A nanobody against a DUF6504 domain-containing protein

A tryptophan sits on a strand near the end of our target, a DUF6504 domain-containing protein from Bacillota. Its ring offers both a greasy face and a hydrogen-bond donor, and around it lie a phenylalanine, a proline-bearing helix and an alanine-rich strand. Every structure and binding effect you will meet here is computed, and none is measured.

Here is the target: MRLVDRPISVAAPGGRPAAFTWRGRTLTVGAVLEVWADTGEWWRGEPEKIFYRLTAAGGLYELYFEPSSAGWHLYKVYD

And here is the starting nanobody: QVQLQESGGGLVQAGGSLRLSCAASGSDISDAPAGWYRQAPGKQREFVAISIGRFIYYAGSVKGRFTISRDNAKNTVYLQMNSLEPEDTAVYYCNVNVGLNNYWGQGTQVTVSA

Computed backbone of the complex, before any changes:
Amino acid sequence: MRLVDRPISVAAPGGRPAAFTWRGRTLTVGAVLEVWADTGEWWRGEPEKIFYRLTAAGGLYELYFEPSSAGWHLYKVYD
Amino acid sequence: QVQLQESGGGLVQAGGSLRLSCAASGSDISDAPAGWYRQAPGKQREFVAISIGRFIYYAGSVKGRFTISRDNAKNTVYLQMNSLEPEDTAVYYCNVNVGLNNYWGQGTQVTVSA
């Protein structure tokens, strides 16, 4: 497992990642295995990040969406 | 390409209401992550509301007063703003994620007078 935490572009129809860019390549998501929110101030409905654990290109990845920036990040790569 | 046009801004007295609209053209946004952001003079752009899949989130300062919604038949995202306060004065921007791209509208001014 490698911690990356770098900005990426993600296609997320229906709010579920379907593809993302990494190192100049577009990876197609196979399955979204788990979705969870970072619980900073959960009682206010303000999750800092929405995390997605998913498969792509035979690998396992974690991405997150950050509402504050309207941006996506590649968080972890499990190799 | 996707174009976003915000509307519904204006001048309103404190305690009043406004409904902002974000109409999209160039692509269907029915299932696209969509949100509202605002920028007051001299401040950084800040998050207001987001609709992403089954999740809807609000900034703490607007929760209970603002509601994000969609009309997919009109390809439009709304922000209903109630109990407006002078501190809500800002340019409001719509943001939509279609494909691998994020799109921003040009903004609509909301001014709340005491």
């Amino acid at each position: 497992m490698r911690l990356v935490d770098r900005p990426i572009s993600v296609a997320a129809p229906g709010g579920r990642p379907a593809a993302f860019t990494w190192r100049g390549r577009t990876l197609t998501v196979g399955a979204v295995l788990e979705v969870w929110a970072d619980t900073g101030e959960w009682w206010r409905g303000e999750p800092e990040k929405i995390f997605y654990r998913l498969t792509a290109a035979g690998g396992l990845y974690e991405l997150y969406f950050e509402p504050s920036s309207a941006g996506w990040h590649l968080y972890k790569v499990y190799d | 390409q996707v174009q976003l046009q915000e509307s519904g801004g204006g001048l309103v007295q404190a305690g009043g209401s406004l409904r902002l609209s974000c109409a999209a053209s160039g692509s269907d946004i029915s299932d696209a992550p969509a949100g509202w952001y605002r920028q007051a003079p001299g401040k950084q752009r800040e998050f207001v509301a987001i609709s992403i899949g089954r999740f809807i989130y609000y900034a703490g300062s607007v929760k209970g007063r603002f509601t994000i919604s969609r009309d997919n038949a009109k390809n439009t995202v709304y922000l209903q703003m109630n109990s407006l306060e002078p501190e809500d004065t800002a340019v409001y921007y719509c943001n939509v994620n279609v494909g691998l791209n994020n799109y921003w509208g040009q903004g609509t001014q909301v001014t709340v007078s005491a």

We number each chain sequentially, without an antibody numbering scheme. Edits are always to the binder, and each variant is compared with the reference, the best design so far.

We begin with D31K and I52A. Binder Asp31, in CDR1, rests on the target loop at Pro13 and Gly14, with a backbone-to-backbone hydrogen bond to Gly14. Ile52, in CDR2, lies against target Phe65 and Trp72. The calculation strongly disfavors the pair and finds no reliable pose. Stripping carbon from an aromatic patch could be costly, as could reversing a charge, but we cannot separate the two.

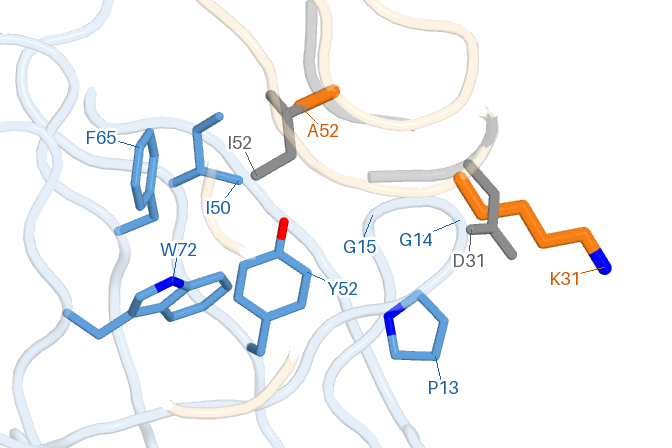
D31K and I52A laid onto the earlier pose near target Pro13, Gly14, Phe65 and Trp72, with old side chains gray, new ones orange and target residues blue. The close-ups each come from a single predicted structure, whose polar contacts are dashed; the text follows the consensus of the predictions, so the two can differ.

Now take D31S with G53A. Asp31 holds that same loop, and CDR2's Gly53 grazes target Gly14 and Gly15. This variant is predicted to be harmful, and its placement is uncertain. Both new side chains are small, so perhaps the approach to this loop is sensitive even to modest changes.

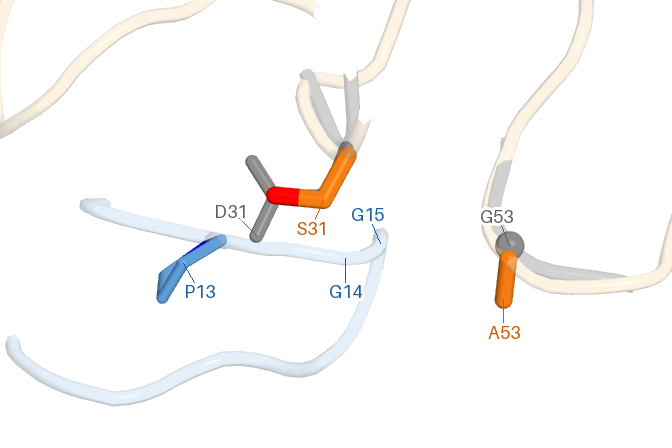
D31S and G53A beside target Pro13, Gly14 and Gly15.

Next come Y58L and L100Q. Tyr58 in CDR2 only brushes target Arg44, Gly45 and Glu46, while Leu100 in CDR3 covers target Ser9, Val10, Ala11 and Thr21. The prediction is that they are very harmful, leaving no dependable complex. A polar amide may be a poor cover for that strand, though the tyrosine's loss could also matter.

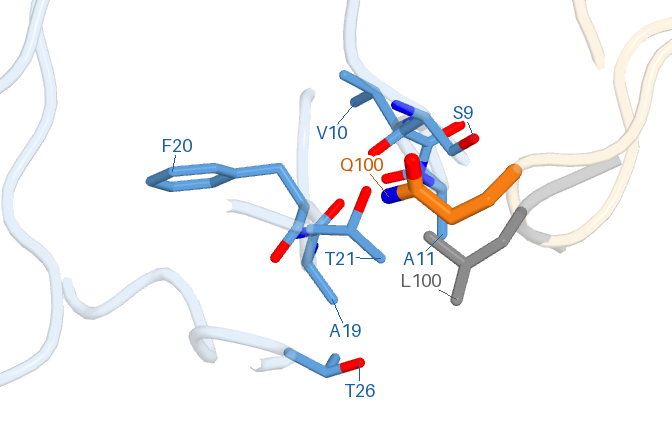
L100Q laid onto the earlier pose, near target Ser9, Val10, Ala11 and Thr21.

N95D and G99R both fall in CDR3. Asn95 just reaches target Ala70, and Gly99 skims target Val10, Ala11 and Ala12. Together they are heavily disfavored by the calculation, with no trustworthy pose. Each puts a charge beside nonpolar residues, and arginine needs far more room than glycine.

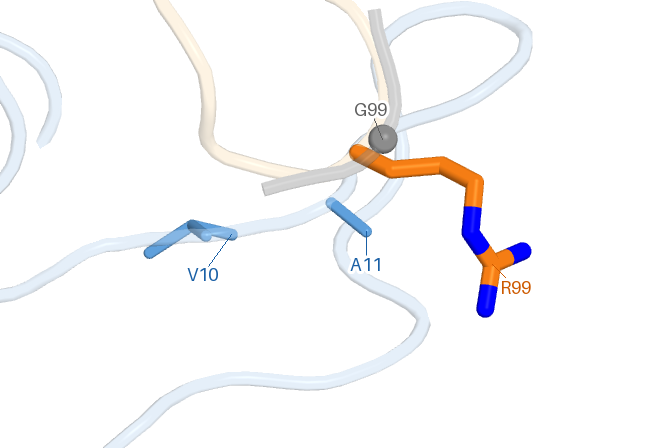
G99R laid onto the earlier pose, beside target Val10 and Ala11.

What about N95D with G99T, at those same light contacts with Ala70 and the strand? This pair is also predicted to be very harmful, and the model cannot settle on a placement. Arginine is therefore not the whole explanation. The shared aspartate may be responsible, or position 99 may need glycine's smallness and flexibility.

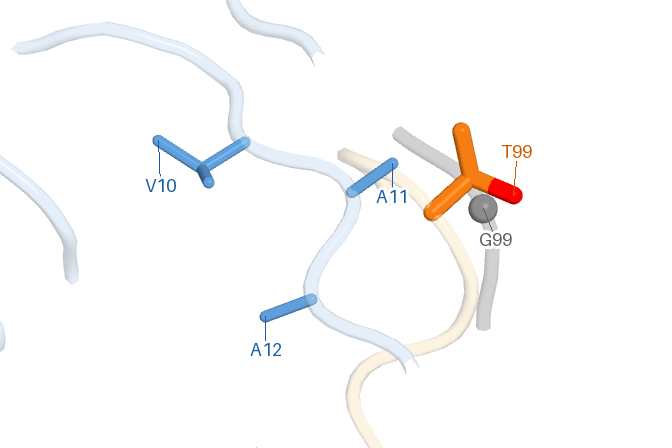
G99T laid onto the earlier pose, beside target Val10, Ala11 and Ala12.

With I50L we move to CDR2, where the binder's Ile50 leans on target Phe65 and Pro67. The calculation favors this edit, and it becomes the reference. Leucine touches the same residues, so the contacts do not explain the gain, although its different shape may fit more easily.

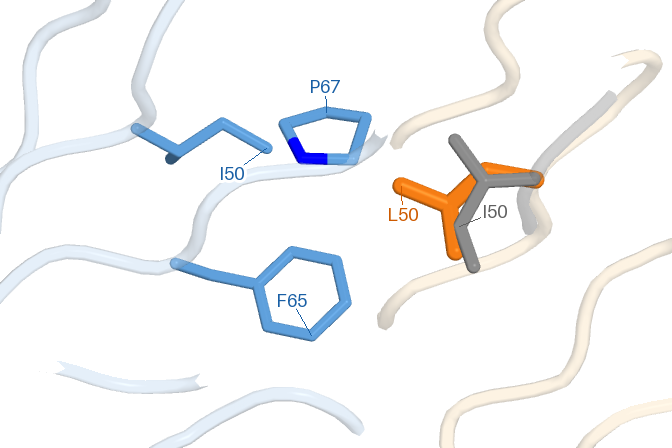
I50L among target Ile50, Phe65 and Pro67.

On that background we try P33R and G99D. CDR1's Pro33 sits against target Ala12, and Gly99 lightly touches the same strand. The variant is predicted to be severely harmful and has no convincing pose. Again two charges arrive at a largely nonpolar surface, a plausible cause that we cannot assign to either edit.

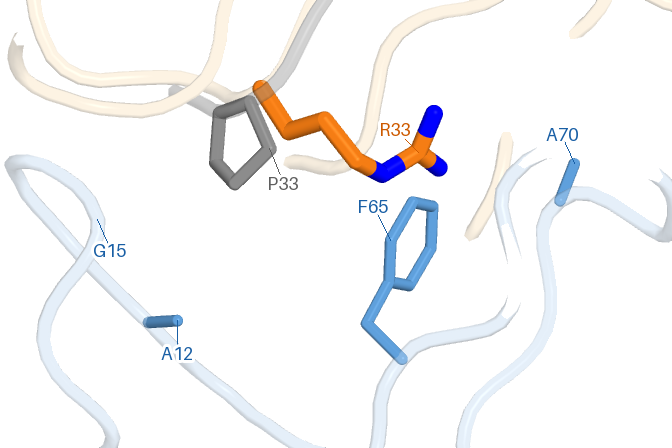
P33R with target Ala12, Gly15, Phe65 and Ala70.

L100K changes only the leucine lying across target Ser9, Val10, Ala11 and Thr21. It is strongly disfavored by the calculation, and no reliable arrangement emerges. Here the edit is isolated, and we can infer that a flexible, charged chain is a poor substitute for leucine's hydrophobic cover.

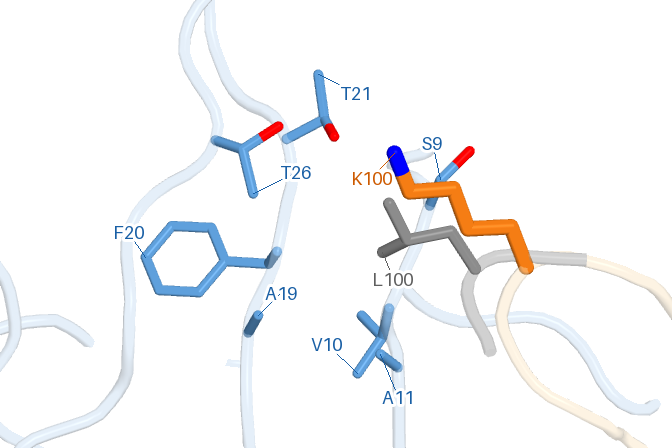
L100K near target Ser9, Val10, Ala11 and Thr21.

Consider D31L with P33D, replacing the CDR1 residues that meet target Pro13 and Gly14, and Ala12, respectively. The predicted effect is very harmful, with the pose left unresolved. Moving the acid to position 33 may bring it too near the target's aromatic patch, and leucine may not suit the loop.

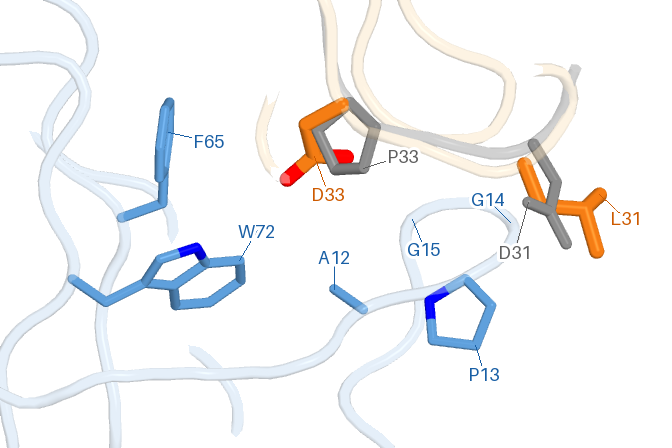
D31L and P33D laid onto the earlier pose, near target Ala12, Pro13, Gly14, Phe65 and Trp72.

L100V puts a shorter hydrophobic residue where leucine spans target Ser9 to Ala11 and Thr21. The calculation disfavors it sharply and cannot place the binder with confidence. Being nonpolar is apparently not enough, and the side chain probably needs reach too.

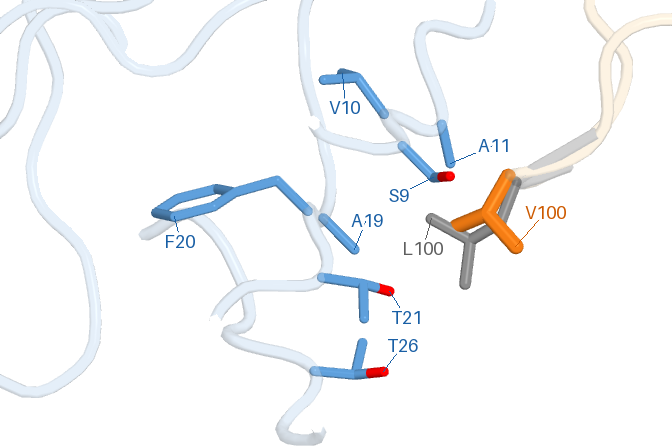
L100V near target Ser9, Val10, Ala11 and Thr21.

D31Q and G53S return us to the target loop, where Asp31 meets Pro13 and Gly14, and Gly53 brushes Gly14 and Gly15. These edits are predicted to be very harmful, and again we lack a dependable pose. Extra bulk at either position could crowd the loop, but that remains a guess.

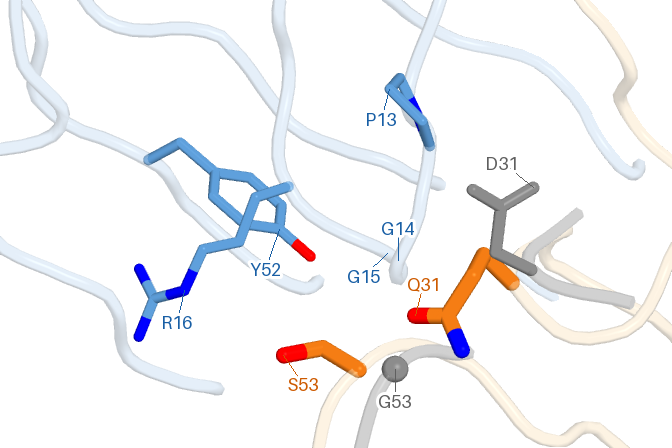
D31Q and G53S beside target Pro13, Gly14, Gly15 and Arg16.

D31F, on its own, exchanges that aspartate on Pro13 and Gly14 for an aromatic ring. It is disfavored by the calculation. The backbone hydrogen bond to Gly14 survives, but the packing against both loop residues is lost. That suggests the side chain's fit matters alongside the backbone bond.

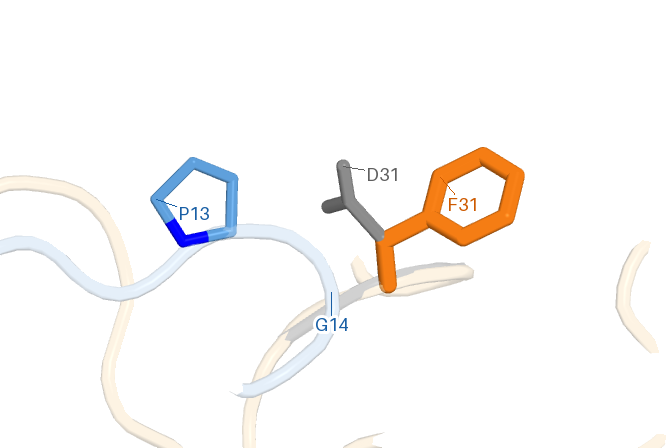
D31F next to target Pro13 and Gly14.

L50T revisits the binder leucine that touches target Phe65 and Pro67. The edit is predicted to be helpful, and we carry it forward. Threonine keeps Pro67 and gives up Phe65. Meanwhile, in the framework, Tyr37 gains a hydrogen bond to the backbone of target Ala70, and Phe47 picks up target Ser68. Perhaps the smaller residue lets the framework settle against the helix.

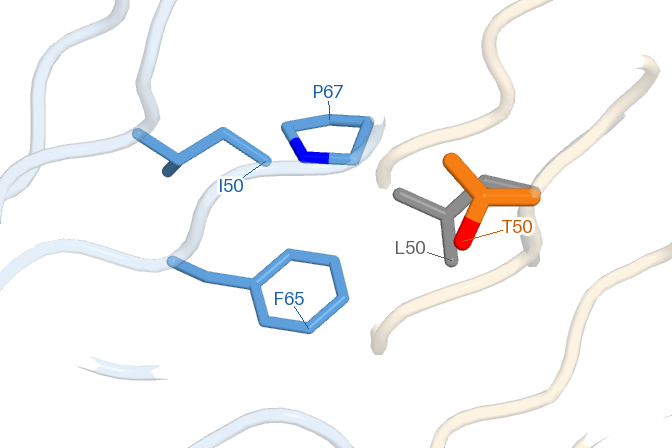
L50T among target Ile50, Phe65 and Pro67.

Now we pair Y57I with N97Q. In the reference, CDR2's Tyr57 rests on target Ile50, while CDR3's Asn97 hydrogen-bonds to Trp72 and the backbone of Val10. The calculation strongly favors this variant, making it the new reference. Ile57 contacts target Glu48, Ile50 and Pro67. Gln97 keeps the Trp72 bond and trades Val10 for the backbone of Ala70, and binder Phe47 now reaches target Pro47. A compact hydrophobic residue and a longer amide may both fit better, but neither can take the credit alone.

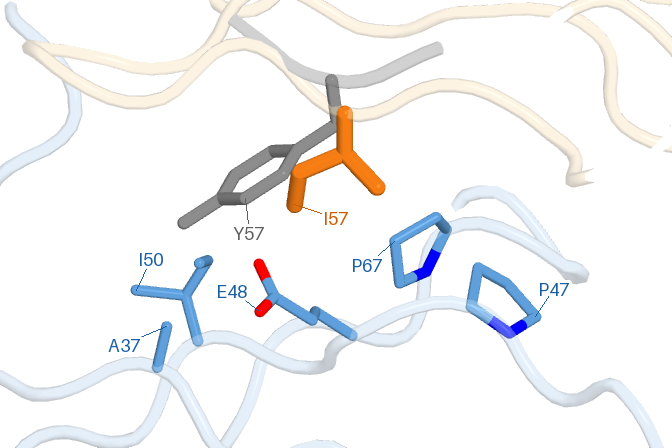
Y57I with target Ala37, Pro47, Glu48, Ile50 and Pro67.

P33I replaces the proline resting on target Ala12. It is predicted to be harmless but no real improvement, so the reference stays. Isoleucine leaves Ala12 for Phe65 and Trp72, and what it gains there may simply balance what it gives up.

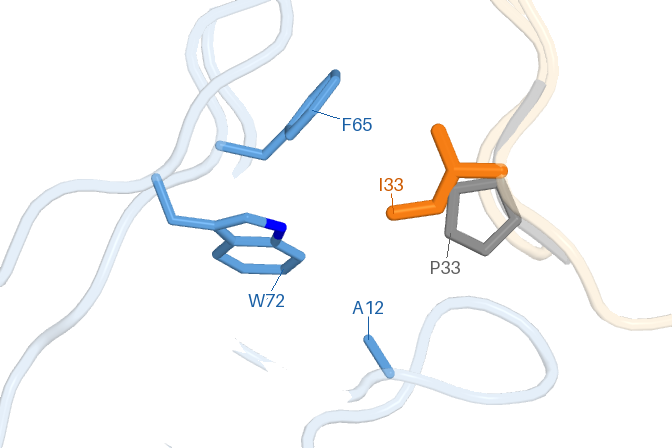
P33I with target Ala12, Phe65 and Trp72.

Then P33I is combined with L100F, changing the residue on Ala12 and the one across Ser9, Val10, Ala11 and Thr21. This combination is favored by the calculation, and both edits enter the reference. Ile33 again meets the aromatic pair. Phe100 keeps Ser9 to Ala11 and exchanges Thr21 for Ala19 and Phe20. Since P33I alone changed little, the gain likely comes from phenylalanine, at least in isoleucine's company. A broad nonpolar ring seems to give coverage that lysine, valine and glutamine could not.

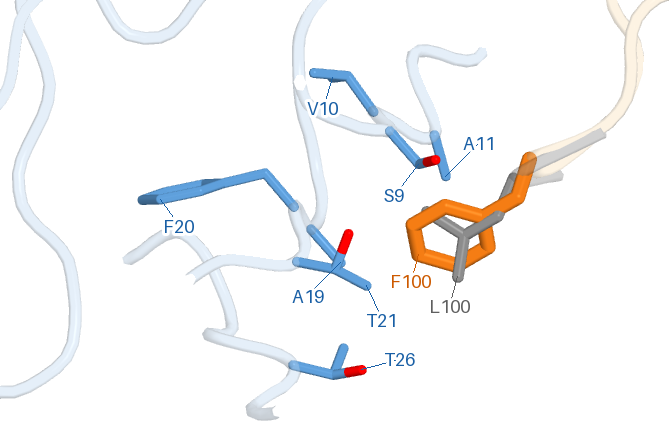
L100F with target Ser9, Val10, Ala11, Ala19 and Phe20.

N102V alters a CDR3 asparagine that hydrogen-bonds to the backbone of target Ala70. The calculation finds it essentially neutral, and we keep the reference. Valine loses the bond and only grazes Ala70. That bond may be worth little, perhaps because water makes an equally good partner.

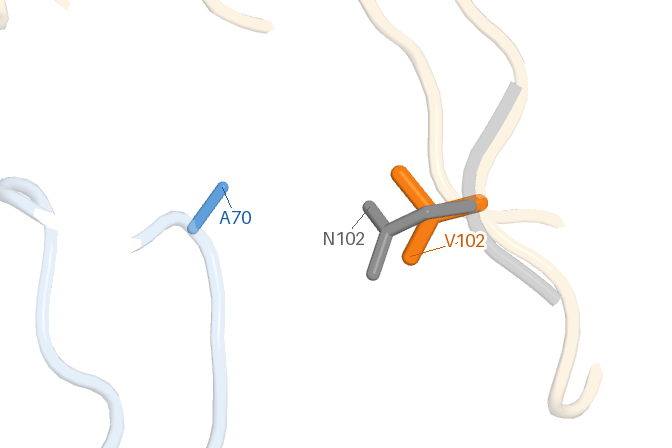
N102V beside target Ala70.

The best design overall therefore carries P33I, I50T, Y57I, N97Q and L100F. It is predicted to be far better than the start, with a confidently modelled interface.

Its sequence is: QVQLQESGGGLVQAGGSLRLSCAASGSDISDAIAGWYRQAPGKQREFVATSIGRFIIYAGSVKGRFTISRDNAKNTVYLQMNSLEPEDTAVYYCNVQVGFNNYWGQGTQVTVSA

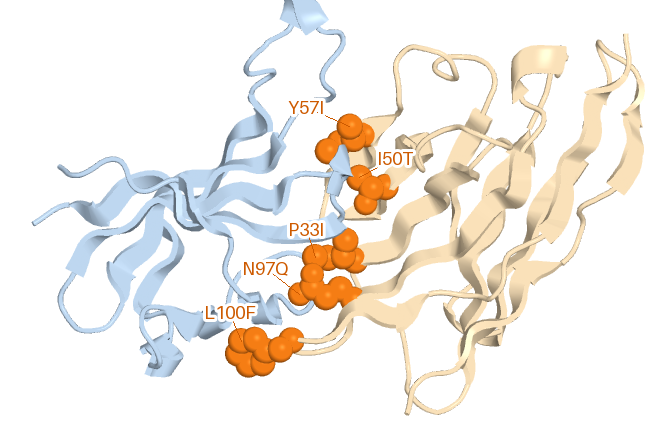
The final complex, with the target pale blue, the binder pale orange and the side chains that differ from the start as orange spheres.

So what does this target want? The predictions favor hydrophobic cover on its Phe65 and Trp72, supplied by binder Ile52 and Ile33, although proline does about as well at 33 in the direct comparison. They favor an amide at 97 bonding to Trp72 and a nearby backbone, which in the final model is Val10 again. Position 100 wants a large nonpolar side chain, with phenylalanine the best tried. Around target Pro67, the preferred arrangement is a small threonine at 50 and isoleucine at 57, introduced together with Gln97. Framework Tyr37, Phe47 and Trp104 hold the stretch from Pro67 to Ala70, while binder Phe55 covers target Val35, Ala37 and Ile50.

The predictions also favor keeping Asp31 at the Pro13 and Gly14 loop, whereas position 102 tolerates losing its hydrogen bond. They argue against a charged or short residue at 100. More tentatively, since these edits only came in pairs, avoid charges at 33 and 95, shrinking Ile52, and replacing the glycines at 53 and 99.